A nanobody against the exodeoxyribonuclease 7 small subunit

The target was the small subunit of exodeoxyribonuclease 7 from Actinomycetes.

Target sequence: MSRSAPRATPPTEPAEAPAQQGDPVSYEAARDELADVVGRLEAGGLSLEESLTLWERGEHLAAVCTRLLAGARSRVEDVLARAEAADED

Starting nanobody: QVQLQESGGGLVQAGGSLRLSCAASGSTSSIKLMGWYRQAPGKEREQVAGIFRDYLTRYADSVKGRFTISRDNDTVYLQMNSLKPEDTAVYYCAASDSSSGWDEEDFDYWGQGTQVTVSS

Backbone model:
């Protein structure tokens, strides 16, 4: 399901981040990387600096996931709207 | 199941450089952590460098500033500059398909090792 207009989320998307070079290109890739980051943080044994690097990456990936899900929801809604508009009763 | 094959070891004079490569094959899509360990005669095996995915790196204090780990998909590299005789060891590639830790027991797959010898 895409995540664009009608932007059913709150008027502001505080967790959404702009696309950046090097971001995962699919929701599944972002989700998998996020799971990896969380697992690495949970395993422990990291310096403060390493933990902060992973935490910041994890927050960014969560925002990327939110953006990609919103885009997928918008695409599904567009397809359904076109199918309804094309329907000849 | 993952297999690791190191290459690039050899004899080099102090101050020289060497680049190790390690190619992973098999069911490699789940590899999250790769790294290099080394073991000199009479010493415990020690971590040299690790890389999580392709961006979070860790180095042993003894190699910081001289060694650089990098990763391109299923291949990990170790660029070793300003080599010293105390860098002489068998170097092992290691990989994990979990996000566990950096500790030796957290790595599931190991290569056979490649000898690096640094002479004066």
């Amino acid at each position: 399901m895409s995540r664009s207009a009608p932007r059913a989320t709150p008027p502001t998307e505080p967790a959404e981040a702009p696309a950046q070079q090097g971001d995962p290109v699919s929701y599944e890739a972002a989700r998998d990387e996020l799971a990896d980051v969380v697992g690495r943080l949970e395993a422990g044994g990291l310096s403060l600096e390493e933990s902060l690097t992973l935490w910041e990456r994890g927050e960014h990936l969560a925002a990327v996931c939110t953006r990609l899900l919103a885009g997928a929801r918008s695409r599904v809604e567009d397809v359904l709207a076109r199918a309804e508009a094309a329907d000849e009763d | 199941q993952v297999q690791l094959q190191e290459s690039g070891g050899g004899l080099v004079q102090a101050g020289g450089s060497l680049r190790l490569s390690c190619a992973a094959s098999g069911s490699t899509s789940s590899i999250k952590l790769m790294g290099w360990y080394r073991q000199a005669p009479g010493k415990e095996r020690e971590q040299v460098a690790g890389i999580f995915r392709d961006y979070l790196t860790r180095y042993a204090d003894s190699v910081k500033g001289r060694f650089t780990i990098s990763r391109d998909n299923d291949t990990v590299y170790l660029q070793m500059n300003s080599l010293k005789p105390e860098d002489t060891a068998v170097y092992y590639c290691a990989a994990s398909d979990s996000s566990s830790g950096w500790d030796e027991e957290d790595f599931d797959y190991w290569g056979q090792g490649t000898q690096v010898t640094v002479s004066s």

The site was mostly helical. It combined the target's acidic D32, E33, D36 and E50, basic R40 and R57, and nonpolar V37, A43 and L54 with G39, T53 and the loop residue L46. All structures here were computed, as was every gain or loss of binding, and nothing was measured.

Numbering runs sequentially along each chain, with no antibody scheme. Every change is in the binder, and each variant was made from and compared with the baseline, the best design up to that point.

Variant 1. R53→Y in CDR2 came with S99→K and S100→L in CDR3. R53 had lain against target E33 and formed a salt bridge with D36. S99 had touched target G39 and R40 and hydrogen-bonded to the D36 backbone, and the S100 backbone had bonded to R40. Once these changes were introduced, the predicted interaction strengthened greatly, and this became the baseline. Y53 covered target E33 and D36 and hydrogen-bonded to D36. L100 kept the backbone bond and added contact with D36 and G39, while K99 found no steady partner. Broader packing may have outweighed the lost salt bridge, though no single change can take the credit.

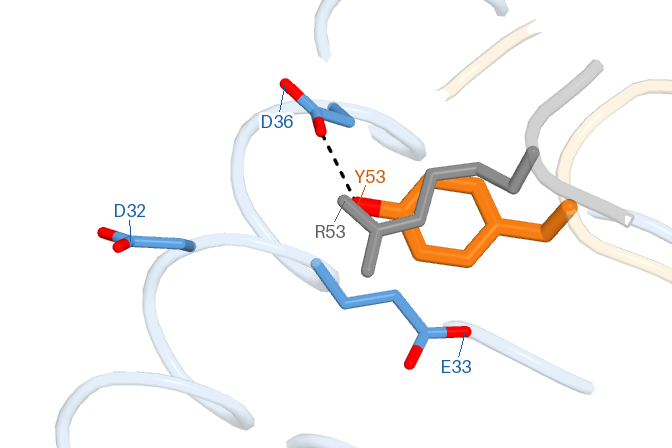
R53→Y beside target D32, E33 and D36, with the old side chain gray, the new one orange and target residues blue. The close-ups each come from a single predicted structure, whose polar contacts are dashed; the text follows the consensus of the predictions, so the two can differ.

Variant 2. Y55→G and R58→H altered CDR2. Y55 had hydrogen-bonded to target E33 and rested on R57, while R58 had paired with target E50 and bonded to the G45 backbone. For predicted binding, the pair was highly detrimental. No reliable complex emerged. Glycine has no ring or hydroxyl, and histidine is shorter than arginine and mostly uncharged, so both anchors were probably lost.

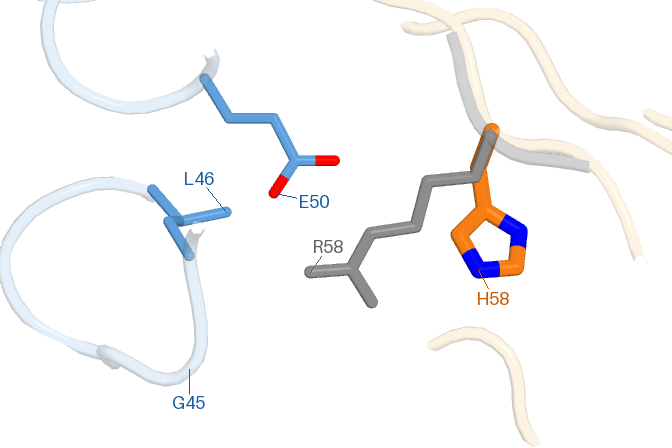
R58→H laid onto the baseline pose, near target G45, L46 and E50.

Variant 3. Y53→N replaced the ring over target E33 and D36, and G101→R replaced a residue that only grazed target R40. Computed for this variant: much weaker binding. N53 scarcely reached either acid, and R101 rested on target A43. Asparagine can form hydrogen bonds, but it seemed too short to stand in for tyrosine.

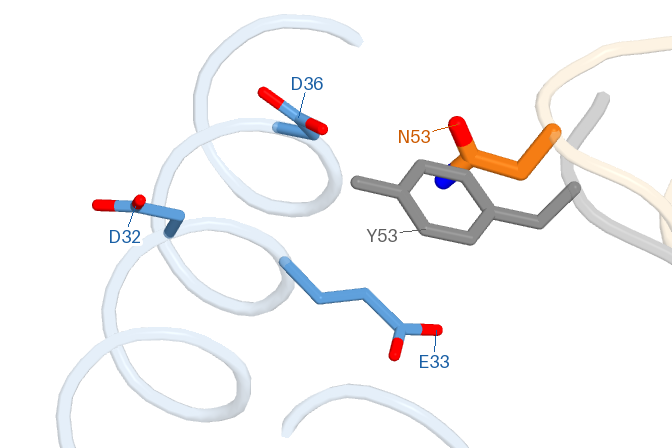
Y53→N near target D32, E33 and D36.

Variant 4. F52→A, L56→F and G101→L came together. F52 had sat among target D36, V37, R40 and L54, L56 had touched E50, T53 and L54, and G101 had brushed R40. For this binder, the set was predicted to hinder binding. A52 and L101 made no lasting contact, F56 kept only target E50 and L54, and binder L100 lost its hold on G39 and R40. Removing the central ring plausibly left a gap.

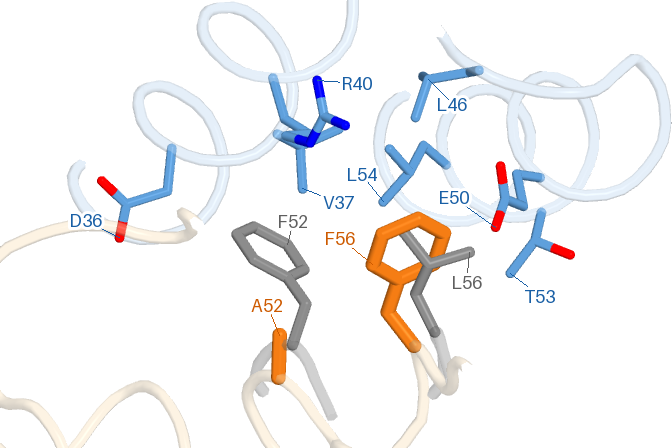
F52→A and L56→F among target D36, V37, R40, E50, T53 and L54.

Variant 5. Y53→G, R58→K and K99→F replaced the ring on target E33 and D36, the partner of target G45 and E50, and a lysine with no steady contact. When introduced, they severely impaired modelled binding. The binder could not be placed with confidence. Lysine kept the charge at 58, but the simultaneous loss of Y53 left its adequacy unknown.

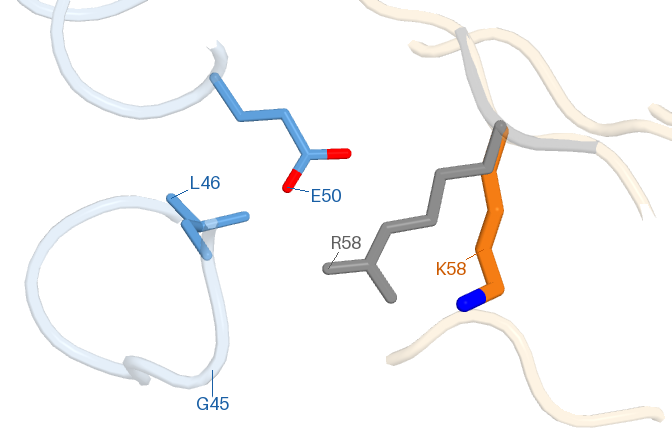
R58→K laid onto the baseline pose, near target G45, L46 and E50.

Variant 6. Y53→K and L56→Y changed the residues lying on target E33 and D36 and on target E50, T53 and L54, respectively. With both in place, the predicted interaction weakened sharply. No dependable pose was found. A positive charge facing the acids may be a poor substitute for a ring, and tyrosine may have been too bulky at 56.

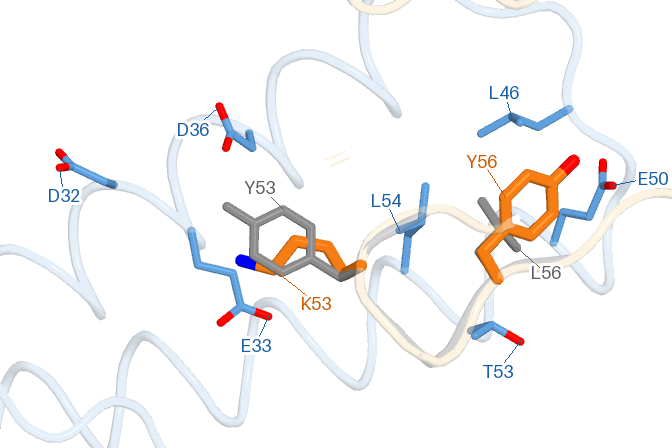
Y53→K and L56→Y laid onto the baseline pose, near target E33, D36, E50, T53 and L54.

Variant 7. Y55→P replaced the contact with target E33 and R57, and L100→M replaced the one with D36, G39 and R40. For binding, the combination was computed to be strongly detrimental. The pose was uncertain. Methionine resembles leucine, so the likelier cause was proline, which removes the aromatic group and constrains the CDR2 backbone.

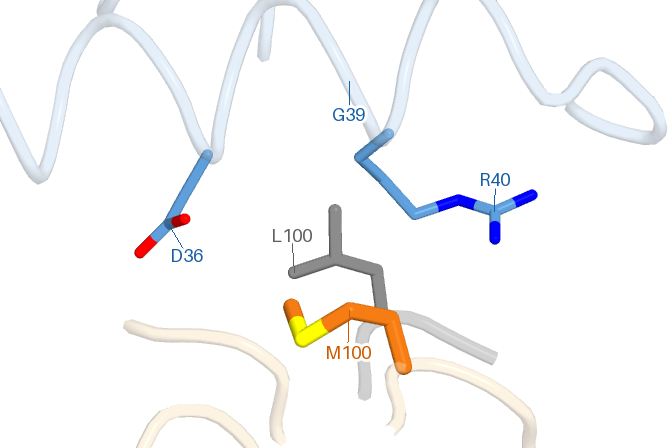
L100→M laid onto the baseline pose, near target D36, G39 and R40.

Variant 8. Y53→G, R58→S and L100→N affected residues that had touched target E33 and D36, G45 and E50, and D36, G39 and R40, respectively. The computed result was far weaker binding. No convincing complex formed, perhaps because three parts of the interface gave up packing or charge pairing at once.

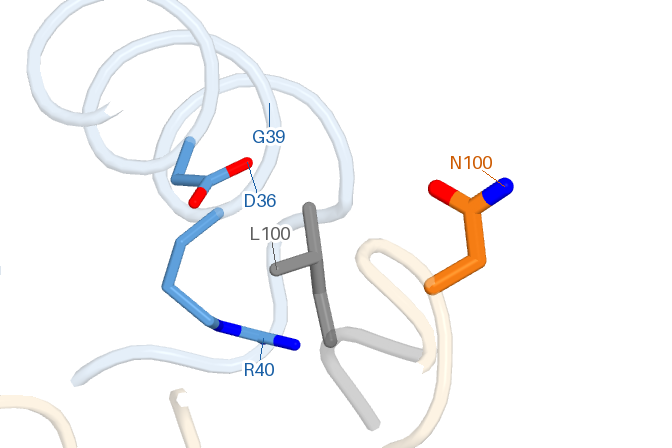
L100→N laid onto the baseline pose, near target D36, G39 and R40.

Variant 9. Y53→R restored the original residue opposite target E33 and D36. With it came L100→T, at the contact with target D36, G39 and R40, and G101→S, at the edge of R40. These changes were predicted to hinder binding greatly. R53 remade its salt bridge with target D36. T100 touched and hydrogen-bonded to both G39 and R40, while S101 stayed marginal. The added polar bonds did not compensate, which suggested that coverage by Y53, L100 or both mattered more.

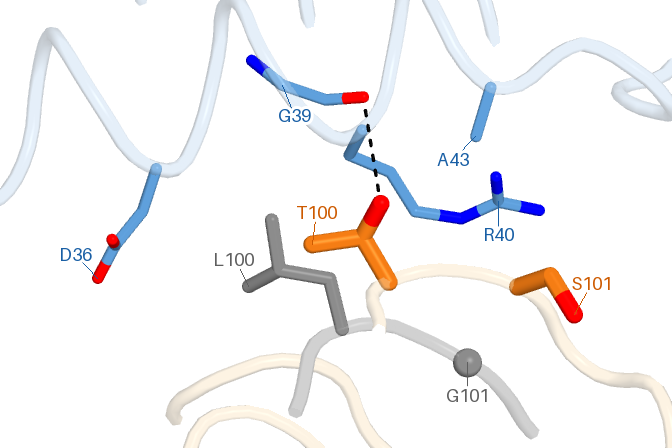
L100→T and G101→S near target D36, G39, R40 and A43.

Variant 10. K99→T, L100→R and D106→Y all fell in CDR3. Only L100 had held the target steadily, at D36, G39 and R40. When introduced, the three improved predicted binding and were carried forward. T99 settled against target D36, G39 and R40, whereas R100 only skimmed R40 and A43, and Y106 made no steady contact. The packing role thus moved from 100 to 99. Compact threonine may fit close to the helix, although its contribution was not isolated.

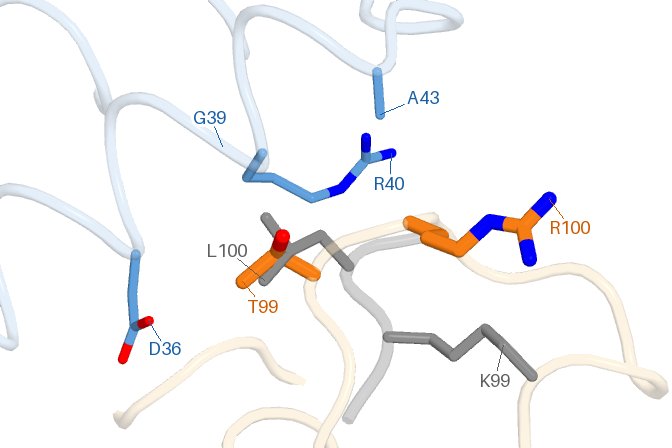
K99→T and L100→R near target D36, G39, R40 and A43, with the old binder laid onto the new pose.

Variant 11. Y53→L and Y55→D replaced the rings on target E33 and D36 and on E33 and R57, while W102→Y changed a faint contact with target R40. Once they were introduced, the modelled interaction weakened drastically. No trustworthy pose remained. Leucine cannot supply the hydroxyl bond to target D36, and aspartate at 55 might repel target E33.

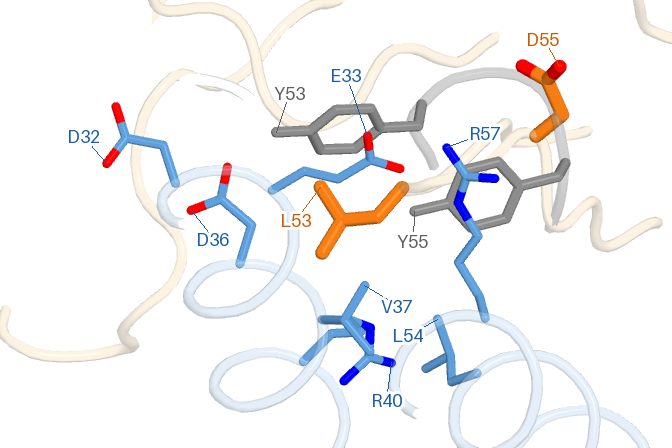
Y53→L and Y55→D laid onto the baseline pose, near target E33, D36 and R57.

Variant 12. F52→N, R58→L and W102→F were combined. F52 had contacted target D36, V37, R40 and L54. R58 had bonded to target G45 and E50 despite the like charge of nearby R40, and W102 had grazed R40. For predicted binding, the set was very detrimental. The binder had no well-defined position, plausibly because it lost both a nonpolar centre and a salt bridge.

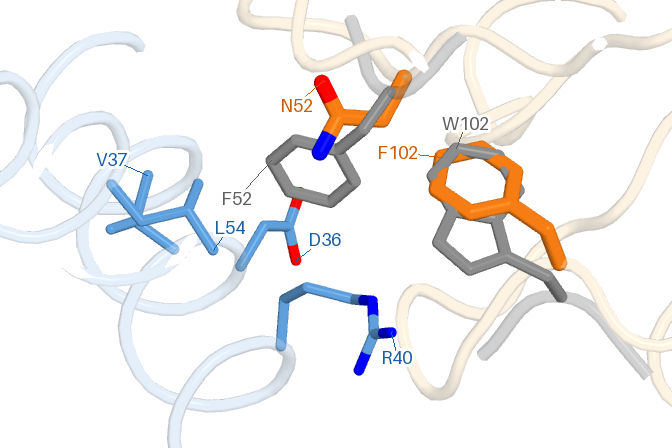
F52→N and W102→F laid onto the baseline pose, near target D36, V37, R40 and L54.

Variant 13. F52→W enlarged the ring among target D36, V37, R40 and L54, and T99→M lengthened the residue on D36, G39 and R40. Computed for the pair: weaker binding. W52 kept the same partners, but M99 touched only target D36, and binder K32 no longer packed against that residue. Either larger side chain may have disturbed the fit.

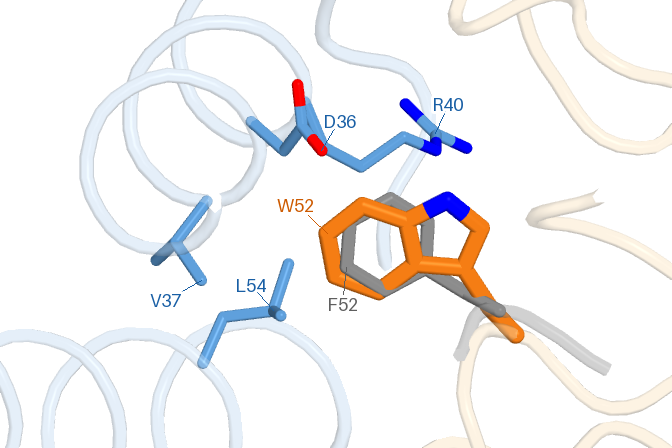
F52→W among target D36, V37, R40 and L54.

Variant 14. D54→S in CDR2 and S96→G in CDR3 changed two residues without steady target contacts. For this binder, they were predicted to help binding, and the variant became the baseline. Neither new residue engaged the target, but binder Y55 spread onto target V37 and L54. Meanwhile F52 lost target V37, L56 lost T53, and R58 lost its bond to G45. The effect was presumably indirect, through loop shape or removal of a negative charge near an acidic surface.

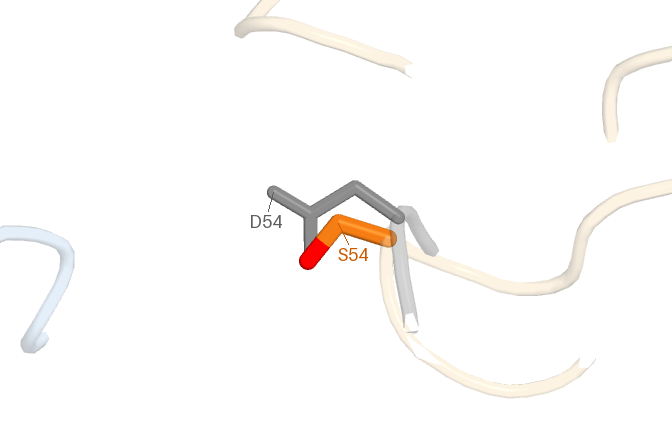
D54→S, with no target residue close enough to be drawn.

Variant 15. K32→H in CDR1 came with Y55→R and R100→A. K32 had formed a salt bridge with target D36, Y55 had spanned E33, V37, L54 and R57, and R100 had lightly touched R40 and A43. When introduced, these changes greatly impaired predicted binding. No confident placement resulted. Histidine probably could not sustain the salt bridge, and arginine at 55 would have faced the like-charged target R57.

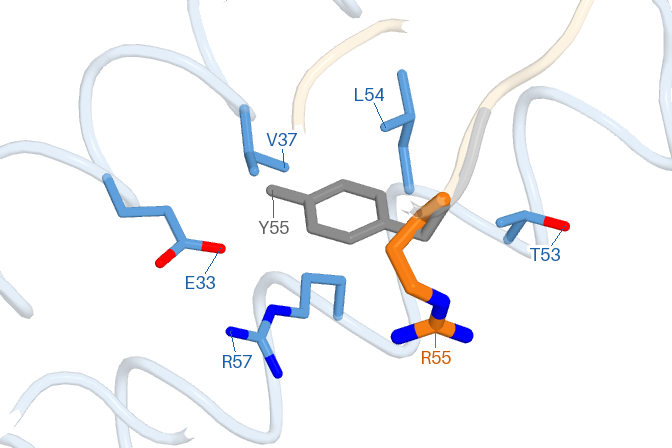
Y55→R laid onto the baseline pose, near target E33, V37, L54 and R57.

Variant 16. D97→E, T99→P and R100→V altered CDR3. D97 had no steady partner, T99 had rested on target D36 and R40, and R100 had brushed R40 and A43. Once they were made, the computed interaction weakened. P99 kept only target D36, the V100 backbone bonded to R40, and E97 stayed unengaged. The three contacts lost in variant 14 returned, so they did not explain the decline. Poorer packing at 99 may have contributed.

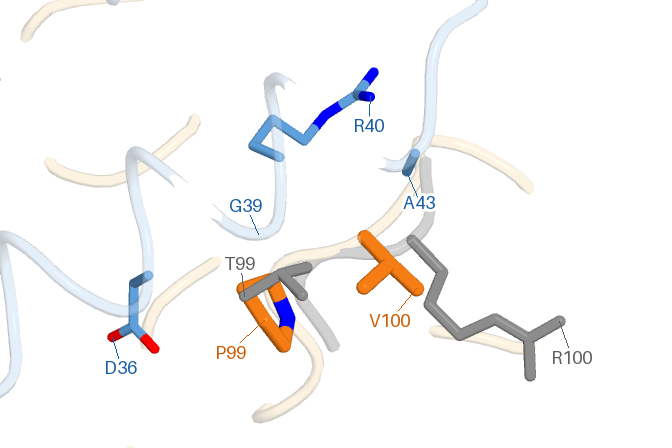
T99→P and R100→V near target D36, G39, R40 and A43.

Variant 17. Y55→T and L56→F changed neighbours that had covered target E33, V37, L54 and R57, and E50 and L54, respectively. For expected binding, the pair was heavily detrimental. T55 retained only target R57, while F56 kept E50 and L54 and added L46. That addition apparently could not offset the lost ring and its hydrogen bond to E33.

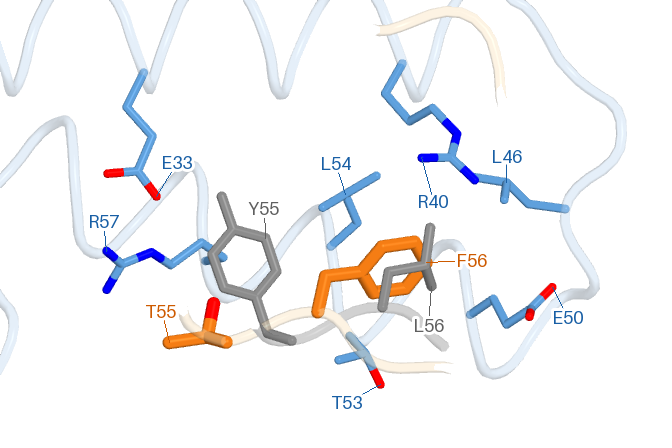
Y55→T and L56→F near target E33, L46, E50, L54 and R57.

Variant 18. F52→R, Y55→P and R100→L replaced the ring on target D36, R40 and L54, the ring on E33, V37, L54 and R57, and a slight contact with R40 and A43. The prediction was much weaker binding. No reliable pose was obtained. Leucine at 100 had been accommodated earlier, so the loss of two rings, with a new positive charge near target R40, was the likelier cause.

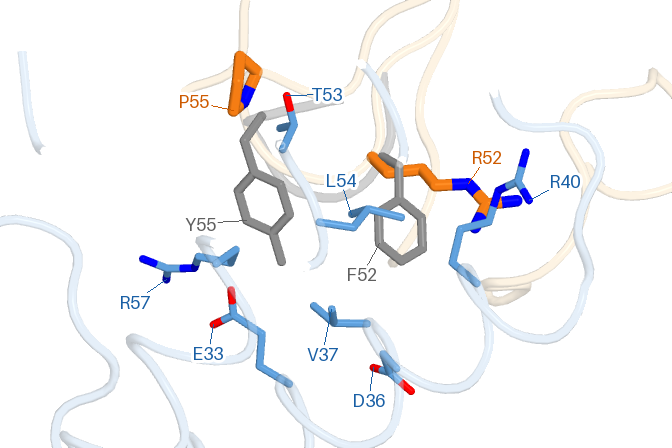
F52→R and Y55→P laid onto the baseline pose, near target E33, D36, R40, L54 and R57.

Variant 14 was the best design overall, with a confidently modelled interface and far better predicted binding than the start. Its net changes were R53→Y, D54→S, S96→G, S99→T, S100→R and D106→Y.

Final nanobody: QVQLQESGGGLVQAGGSLRLSCAASGSTSSIKLMGWYRQAPGKEREQVAGIFYSYLTRYADSVKGRFTISRDNDTVYLQMNSLKPEDTAVYYCAAGDSTRGWDEEYFDYWGQGTQVTVSS

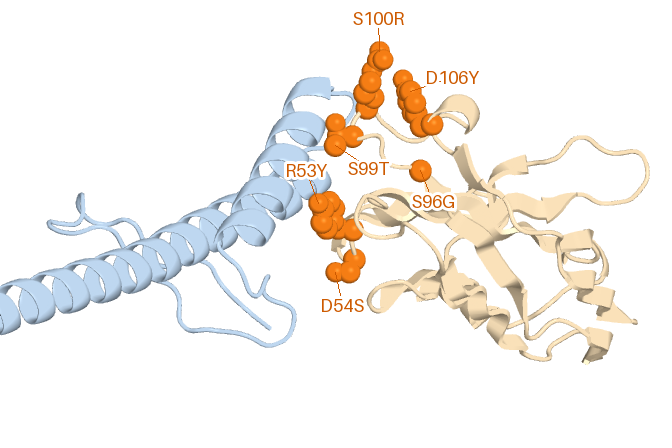
The final complex, with the target pale blue, the binder pale orange and side chains that differ from the start as orange spheres.

The predictions favored an aromatic CDR2 lying across the target's helices. F52 covered target D36, R40 and L54. Y53 and Y55 combined broad packing with hydrogen bonds to target D36 and E33, respectively, and Y55 also reached V37, L54 and R57. Around them, the favored residues were leucine at 56 against target E50 and L54, lysine at 32 paired with target D36, and compact threonine at 99 against D36 and R40. Binder positions 54 and 96 accepted small, neutral residues.

The predictions argued against replacing any of the three CDR2 rings, even with an oppositely charged residue facing the target's acids, and against larger rings at 56. R58 was not among the final design's main contacts, but every variant that replaced it lost a confident pose, so keeping it was the safer choice. Because changes always came in groups, these preferences are inferences about each position.